# A nanobody against YurZ

The design starts as a 118-residue nanobody set against the helices of YurZ, an alkylhydroperoxidase/carboxymuconolactone decarboxylase family protein from Actinomycetes.

Target: MSVDDAVAALLESVLPGEAPLAETLMRMHSDVQARSGLDDRTYLLVRIAALVAVDAPASSYVVNLTVADELGITADDVRGVLIALAPLVGSARAFSGAEKALSALATARRL

Starting nanobody: QVQLQESGGGLVQAGGSLRLSCAASGSSGVIIRTGWYRQAPGKEREFVAAILLFGFIKYADSVKGRFTISRDNAKNTVYLQMNSLKPEDTAVYYCAVRQFTPSGREYWGQGTQVTVSS

Co-folded model of the target and the binder:
């Protein structure tokens, strides 16, 4: 099983389908995005910053960065977020986030 | 497998409105993009509007401010509200869904004709 296949299978287990929890969470995501008042690019960068801060699993980065190309989010944007966060989250969390986020960008583009 | 059924096309006078529907059925898996595309006679198919994963919305420049895409999750249906229609909006409108898979599987409806008379 390739990494891409594993990611897709994981996303199917967490995202919309027959699972009521996944459906509810996806509805909440859409509603929150609409009510935030943030432009789409800013909204996604804020989500990436939050993932770094909580040291989220790699799958969370892949899910969020799936739409990166559509929103014009580049590797440079991700690096900028990490630089901005480094004083707040510390080097270990920043490096962990860098590895996960940049790997997820590469993975999401192949999807 | 996903099956898509478009409806709501027809003949309308310039300045008028139409609402297209795209009802999805079957096993969809994770859907990253549901969109509307159109093809006028003698022209290439072009993007109109899409809803992406997490609810991000995109429009073609030619329809911004006139068309609104929306989704009713309870009905598994995506809508395209088309206002202030112009003769150049005349085309066959297609609904398409792209799954989140390495192959990027896409499913297309059969299309619905929209004709805008002057």
């Amino acid at each position: 099983m390739s990494v891409d296949d594993a990611v897709a299978a994981l996303l199917e287990s967490v995202l919309p389908g027959e699972a009521p929890l996944a459906e509810t969470l996806m509805r909440m995501h859409s509603d929150v995005q609409a009510r935030s008042g943030l432009d789409d690019r800013t909204y996604l960068l804020v989500r990436i910053a939050a993932l770094v801060a909580v040291d989220a699993p790699a799958s969370s980065y892949v899910v969020n960065l799936t739409v990166a190309d559509e929103l014009g989010i580049t590797a440079d944007d991700v690096r900028g977020v990490l630089i901005a966060l480094a004083p707040l989250v510390g080097s270990a969390r920043a490096f962990s986030g860098a590895e996960k986020a940049l790997s997820a960008l590469a993975t999401a583009r192949r999807l | 497998q996903v099956q898509l059924q478009e409806s709501g096309g027809g003949l309308v006078q310039a300045g008028g409105s139409l609402r297209l529907s795209c009802a999805a059925s079957g096993s969809s898996g994770v859907i990253i993009r549901t969109g509307w595309y159109r093809q006028a006679p003698g022209k290439e198919r072009e993007f109109v509007a899409a809803i992406l994963l997490f609810g991000f919305i995109k429009y073609a420049d030619s329809v911004k401010g006139r068309f609104t895409i929306s989704r009713d999750n309870a009905k598994n249906t995506v809508y395209l509200q088309m206002n202030s229609l112009k003769p150049e909006d005349t085309a066959v409108y297609y609904c398409a869904v792209r799954q989140f898979t390495p192959s990027g599987r896409e499913y297309w409806g059969q299309g619905t004709q929209v004709t805008v008379s002057s």

Numbering is sequential along each chain rather than by an antibody scheme, and residues are the binder's unless marked as the target's. Every structure and effect on binding here is computed from a predicted interface, not measured.

CDR2 lays L52, L53, F54 and F56 across a largely hydrophobic surface that includes target M26, Y43, V63 and V67. In CDR1, V30 touches target E12 and L15, while R33 forms a salt bridge with target E70. CDR3 puts F100 against target V7, L11 and L111. Each mutant is compared with the parent sequence, meaning the best design so far.

## CDR2 and the surface around target V67

Our model estimates that R33K + F56Y + R98G diminishes binding. In the parent, F56 lies against target Q33, D40, Y43, V67 and L71, and R98 grazes target L111. The mutant has no reliable pose. An added hydroxyl at 56 or a shorter reach from 33 to target E70 could be responsible, and none of the swaps is kept.

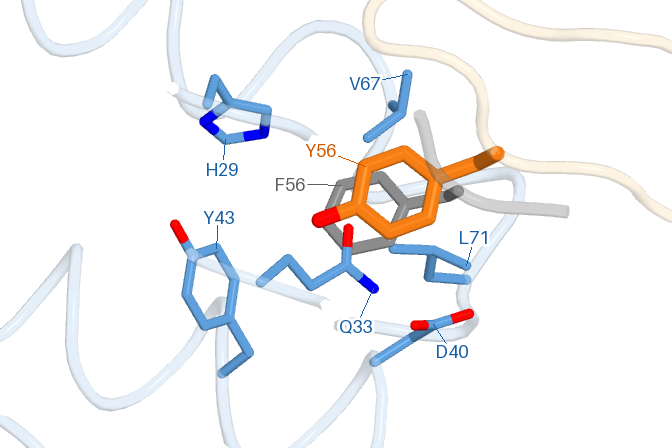
F56Y near target Q33, D40, Y43, V67 and L71, with the old side chain gray, the new one orange and target residues blue. Throughout, dashed lines are the polar contacts of just the one model drawn; a bond that most other predictions lack is treated as absent in the text.

With L53E + F56I + I57L, the binder is predicted to hold the target less firmly. Again no pose is trustworthy, and the parent stands. L53 normally rests on target L15, M26 and T66, where a carboxylate would probably be costly to bury. Isoleucine also gives up the broad ring at 56, while I57 only brushes target D40.

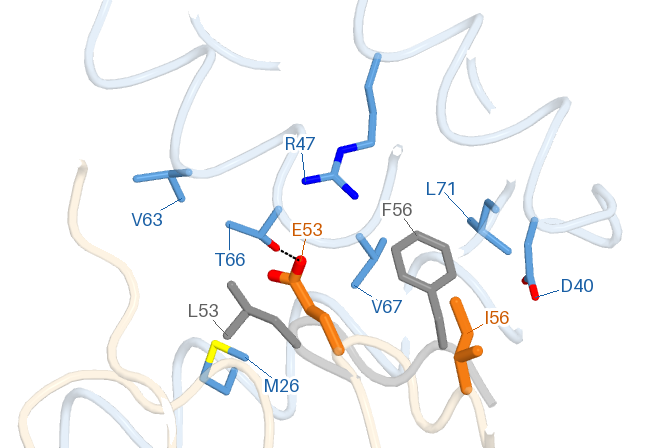
F56I and L53E with target M26, D40, T66, V67 and L71.

## CDR1 and CDR2 around target M26

Compared with the parent sequence, the binder carrying S28T + V30W shows a predicted gain in affinity. Where valine touches target E12 and L15, tryptophan spreads over target L11, L15, P16, M26 and V63. Neither residue at 28 makes a steady contact, so I suspect the indole is covering hydrophobic surface that valine cannot reach. Both swaps go forward.

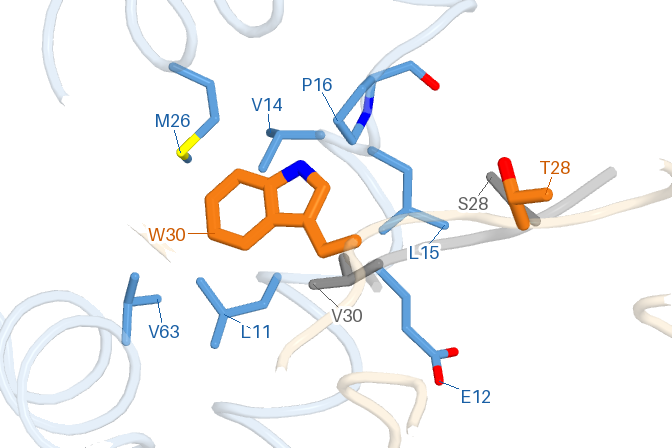
V30W and S28T with target L11, E12, L15, P16, M26 and V63.

L52T + F54H yields a much looser binder in the prediction. The parent's L52 sits on target V67 and E70, and F54 on target M26, H29, V63 and N64. The mutant cannot be placed with confidence and is dropped. Both replacements are more polar, which plausibly suits this greasy surface poorly.

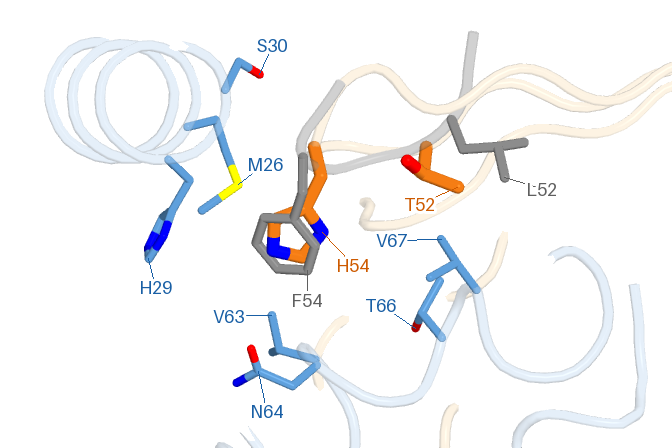
F54H and L52T with target M26, H29, V63, N64 and V67.

In the W30L + T101Y mutant, the modelled interaction is roughly preserved. Leucine gives up the tryptophan's packing for a backbone hydrogen bond to target E12, and F100 leaves target V63. Meanwhile Y101 lies on target A8, A9 and E12, where threonine only skims target L111, and S103 hydrogen-bonds to the backbone of target R110. Gains and losses may cancel, and the parent stays.

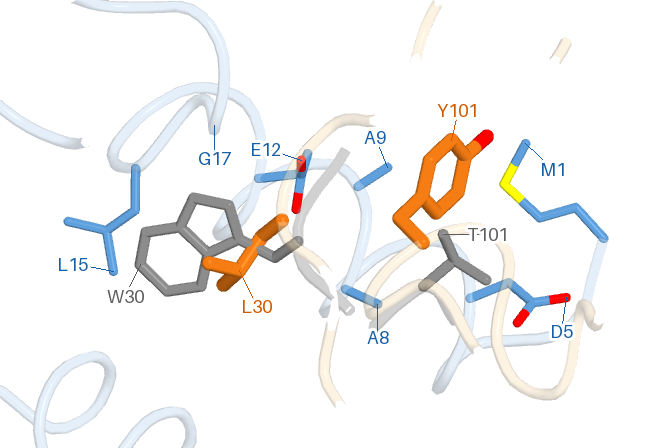
W30L and T101Y with target A8, A9, E12 and L15.

Our model estimates that F54L + P102F boosts binding. Leucine keeps the ring's partners, target M26, H29, V63 and N64. The bigger change is at 102, where proline hardly reaches the target's C-terminus but phenylalanine packs against target V7, T107, R110 and L111. Elsewhere, W30 trades target L15 for L10, I32 reaches target L111, and L53 gains target T66. The new ring is the likelier cause, though neither swap is tested alone. Both join the parent sequence.

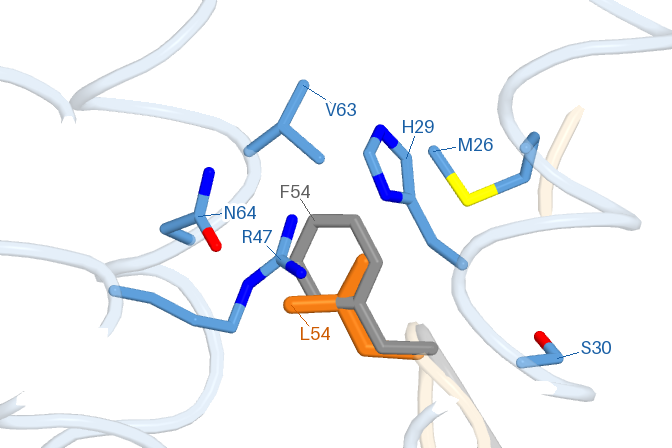
F54L with target M26, H29, V63 and N64.

## Target E70 and the C-terminus

With K58R + R98K, the binder is expected to hold the target about as firmly. K58 donates a hydrogen bond to the backbone of target E70, whereas R58 only skirts target E70 and L71. K98 keeps arginine's hydrogen bond to the backbone of target L111, and F102 loses target R110. These charge-preserving swaps appear tolerated, but are not adopted.

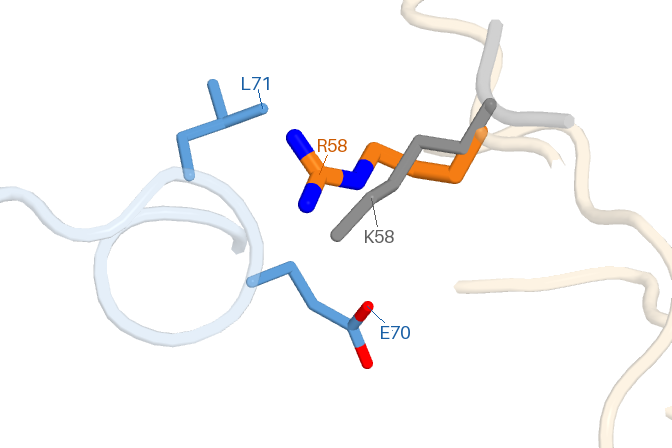
K58R beside target E70 and L71.

Against the parent sequence, the binder carrying L53Y + R98I + F102L shows a large predicted loss of affinity. With no dependable pose, I can only reason from the parent, which we keep. Tyrosine may crowd target M26 and T66, isoleucine cannot make the side-chain hydrogen bond to target L111, and leucine offers less surface between target V7 and the C-terminus.

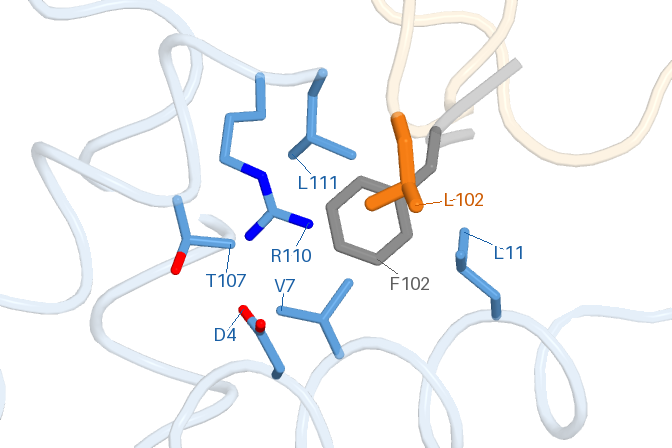
F102L, laid onto the earlier design's pose, with target V7, T107, R110 and L111.

I32F + K58L + F102I is predicted to yield a far looser binder. F32 keeps target T66 but exchanges target L111 for V67 and E70. L58 loses the hydrogen bond to target E70, and I102 leaves the phenylalanine's site for target A8 and L11. W30 and F100 both shift from target L10 to L15, and F100 also loses target V62. Letting go of the C-terminus may be part of the cost, and the mutant is set aside.

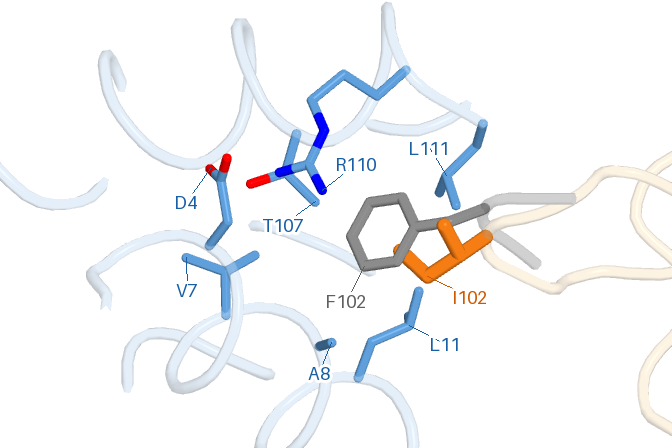
F102I with target V7, A8, L11, T107, R110 and L111.

In the I32V + F56W + K58G mutant, the computed interaction is greatly weakened. No convincing pose emerges, and the parent remains. Valine shortens the side chain touching target T66 and L111, glycine removes the amine that bonds to target E70, and tryptophan may be too bulky between target Y43 and V67.

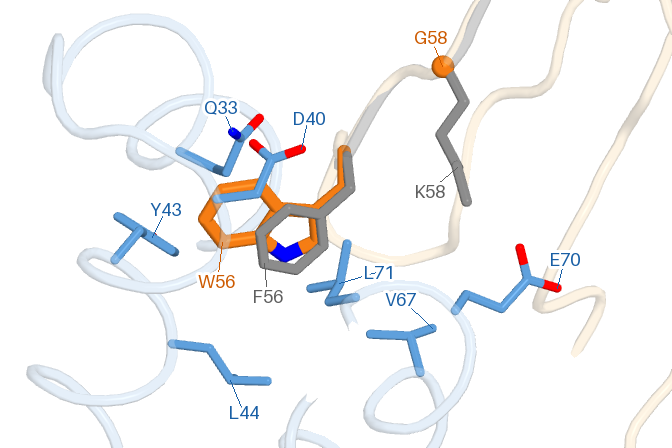
F56W and K58G, laid onto the earlier design's pose, with target Y43, V67, E70 and L71.

Our model estimates that I32F + R33K reduces binding. Lysine retains the salt bridge to target E70, which turns my suspicion to F32. As before, the ring takes up target V67 and E70 instead of L111, W30 and F100 lose target L10, and F100 loses target V62. The repetition suggests that bulk at 32 disturbs neighbouring packing. Neither swap is kept.

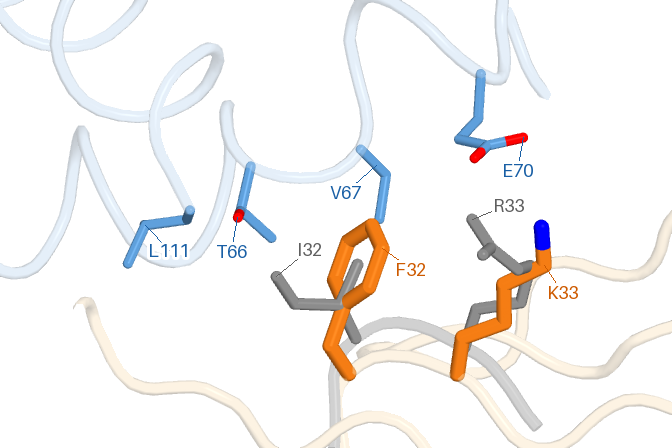
I32F and R33K with target T66, V67, E70 and L111.

## The Y43 patch and the N-terminal helix

With F56K + T101Y, the binder is predicted to hold the target far less firmly. It has no credible pose and is discarded. T101 scarcely meets target L11 and L111, and tyrosine there appeared in a neutral mutant earlier, so lysine is the stronger suspect. Despite target D40 nearby, a flexible cation probably cannot replace a ring against target Y43, V67 and L71.

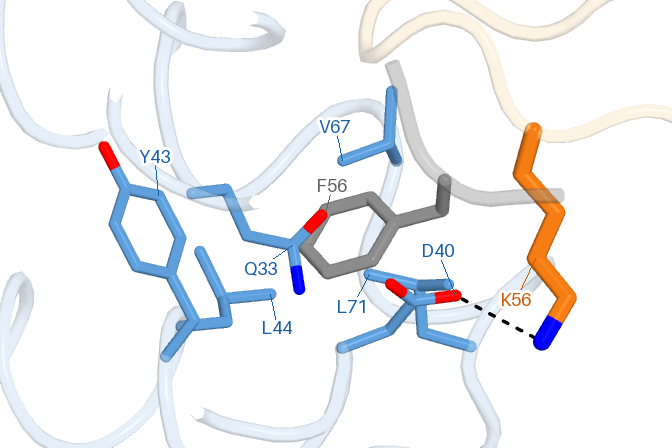
F56K with target D40, Y43, V67 and L71.

Relative to the parent sequence, the binder carrying W30I + L54F shows a loss of predicted affinity. W30 spans target L10, V14, A22 and M26, of which isoleucine keeps only V14. The restored F54 misses target M26 too. F100 moves from target L10 to V7, I32 loses target L111, and L53 loses target T66. Thinner coverage around target M26 is a plausible cause, so W30 and L54 stay.

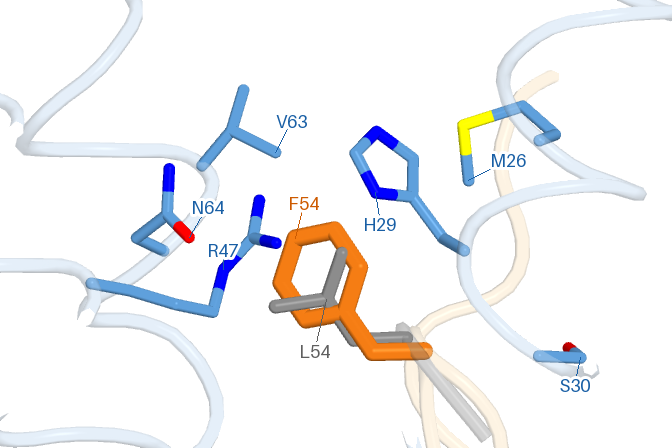
L54F with target M26, H29, V63 and N64.

I31T + K58R + T101D yields a tighter binder, by prediction. Position 31 has no steady contact before or after, and R58 this time keeps lysine's hydrogen bond to the backbone of target E70. D101 settles against target L11, which threonine merely grazes, while F100 loses target V62. These modest changes do not really explain the gain. All three swaps enter the parent sequence.

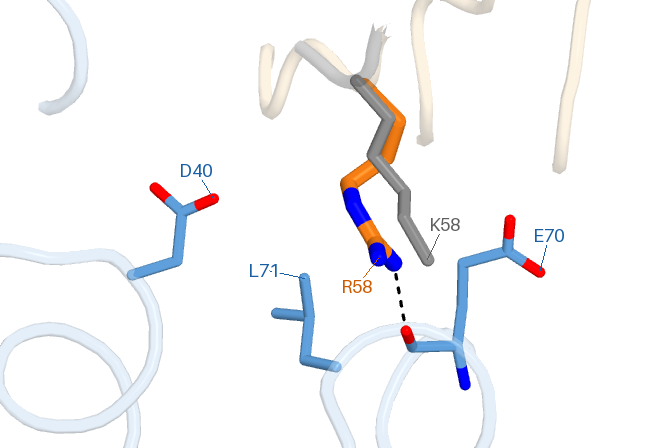
K58R with target D40, E70 and L71.

In the G29Y + G55L + D101N mutant, the predicted interaction is sharply weakened. Its pose is unresolved, and we keep the parent. There, G29 passes by target V14 and P16, and G55 by target S30 and Q33. Large side chains could clash or distort turns that rely on glycine, and asparagine also removes the charge from the residue against target L11.

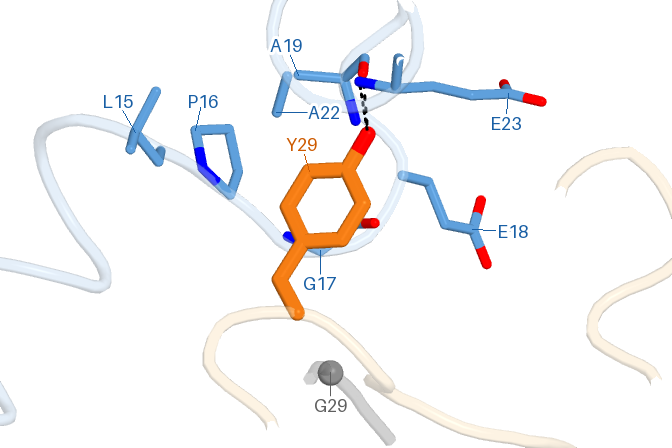
G29Y near target L15, P16, G17 and A22.

Our model estimates that F56I + D101G greatly diminishes binding. Isoleucine keeps target Y43 and L71 but loses Q33, D40 and V67, and G101 no longer packs against target L11. W30 loses target L10 and V63, and I32 loses target L111. A new backbone hydrogen bond from L54 to target Y43 and a salt bridge from R58 to target D40 apparently cannot make up for the lost packing, so the parent is retained.

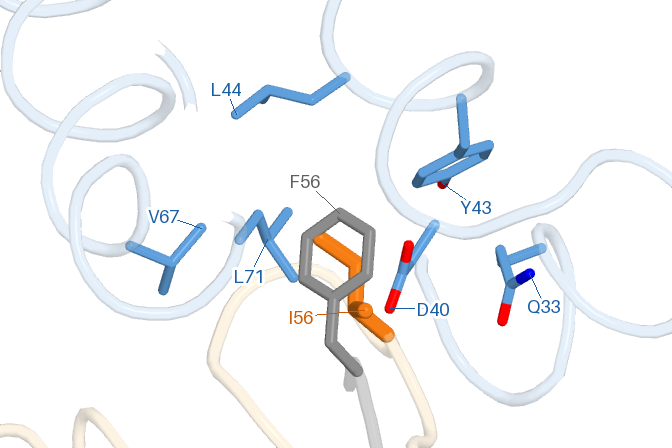
F56I with target Q33, D40, Y43, V67 and L71.

## The assembled interface

The best design carries S28T + V30W + I31T + F54L + K58R + T101D + P102F. It is predicted to bind far better than the start, with moderate confidence in the interface.

Final nanobody: QVQLQESGGGLVQAGGSLRLSCAASGSTGWTIRTGWYRQAPGKEREFVAAILLLGFIRYADSVKGRFTISRDNAKNTVYLQMNSLKPEDTAVYYCAVRQFDFSGREYWGQGTQVTVSS

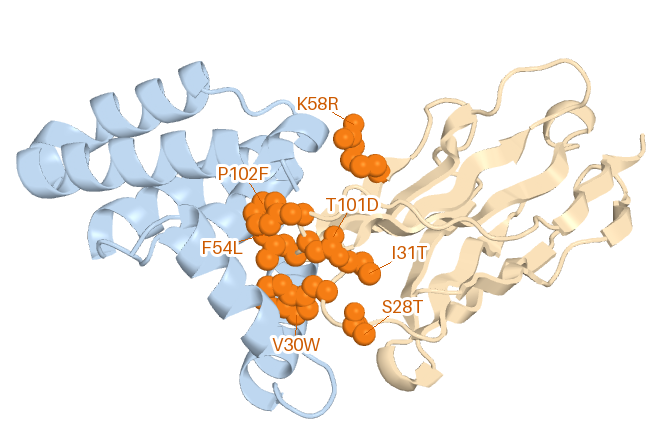
The final complex, with the target pale blue, the binder pale orange and the side chains that differ from the start as orange spheres.

## What YurZ wants from a binder

The predictions favor broad hydrophobic coverage from all three loops. That means tryptophan at 30 over target L10, V14, A22, M26 and V63, and leucines at 52 to 54 along target M26, V63, T66 and V67. It also means phenylalanines at 56 against target Y43, V67 and L71, at 100 against target L10 and L11, and at 102 between target V7 and the C-terminus. Isoleucine suits 32. At the rim, arginine or lysine at 58 and 98 can hydrogen-bond to the backbone of target E70 and L111, respectively, and aspartate at 101 accompanies the best result.

The predictions disfavor polar or charged residues at 52 to 54, a ring at 32, smaller aliphatic residues at 102, bulk at glycines 29 and 55, and every replacement tried for F56. Because the swaps always come in combination, each of these preferences remains an inference.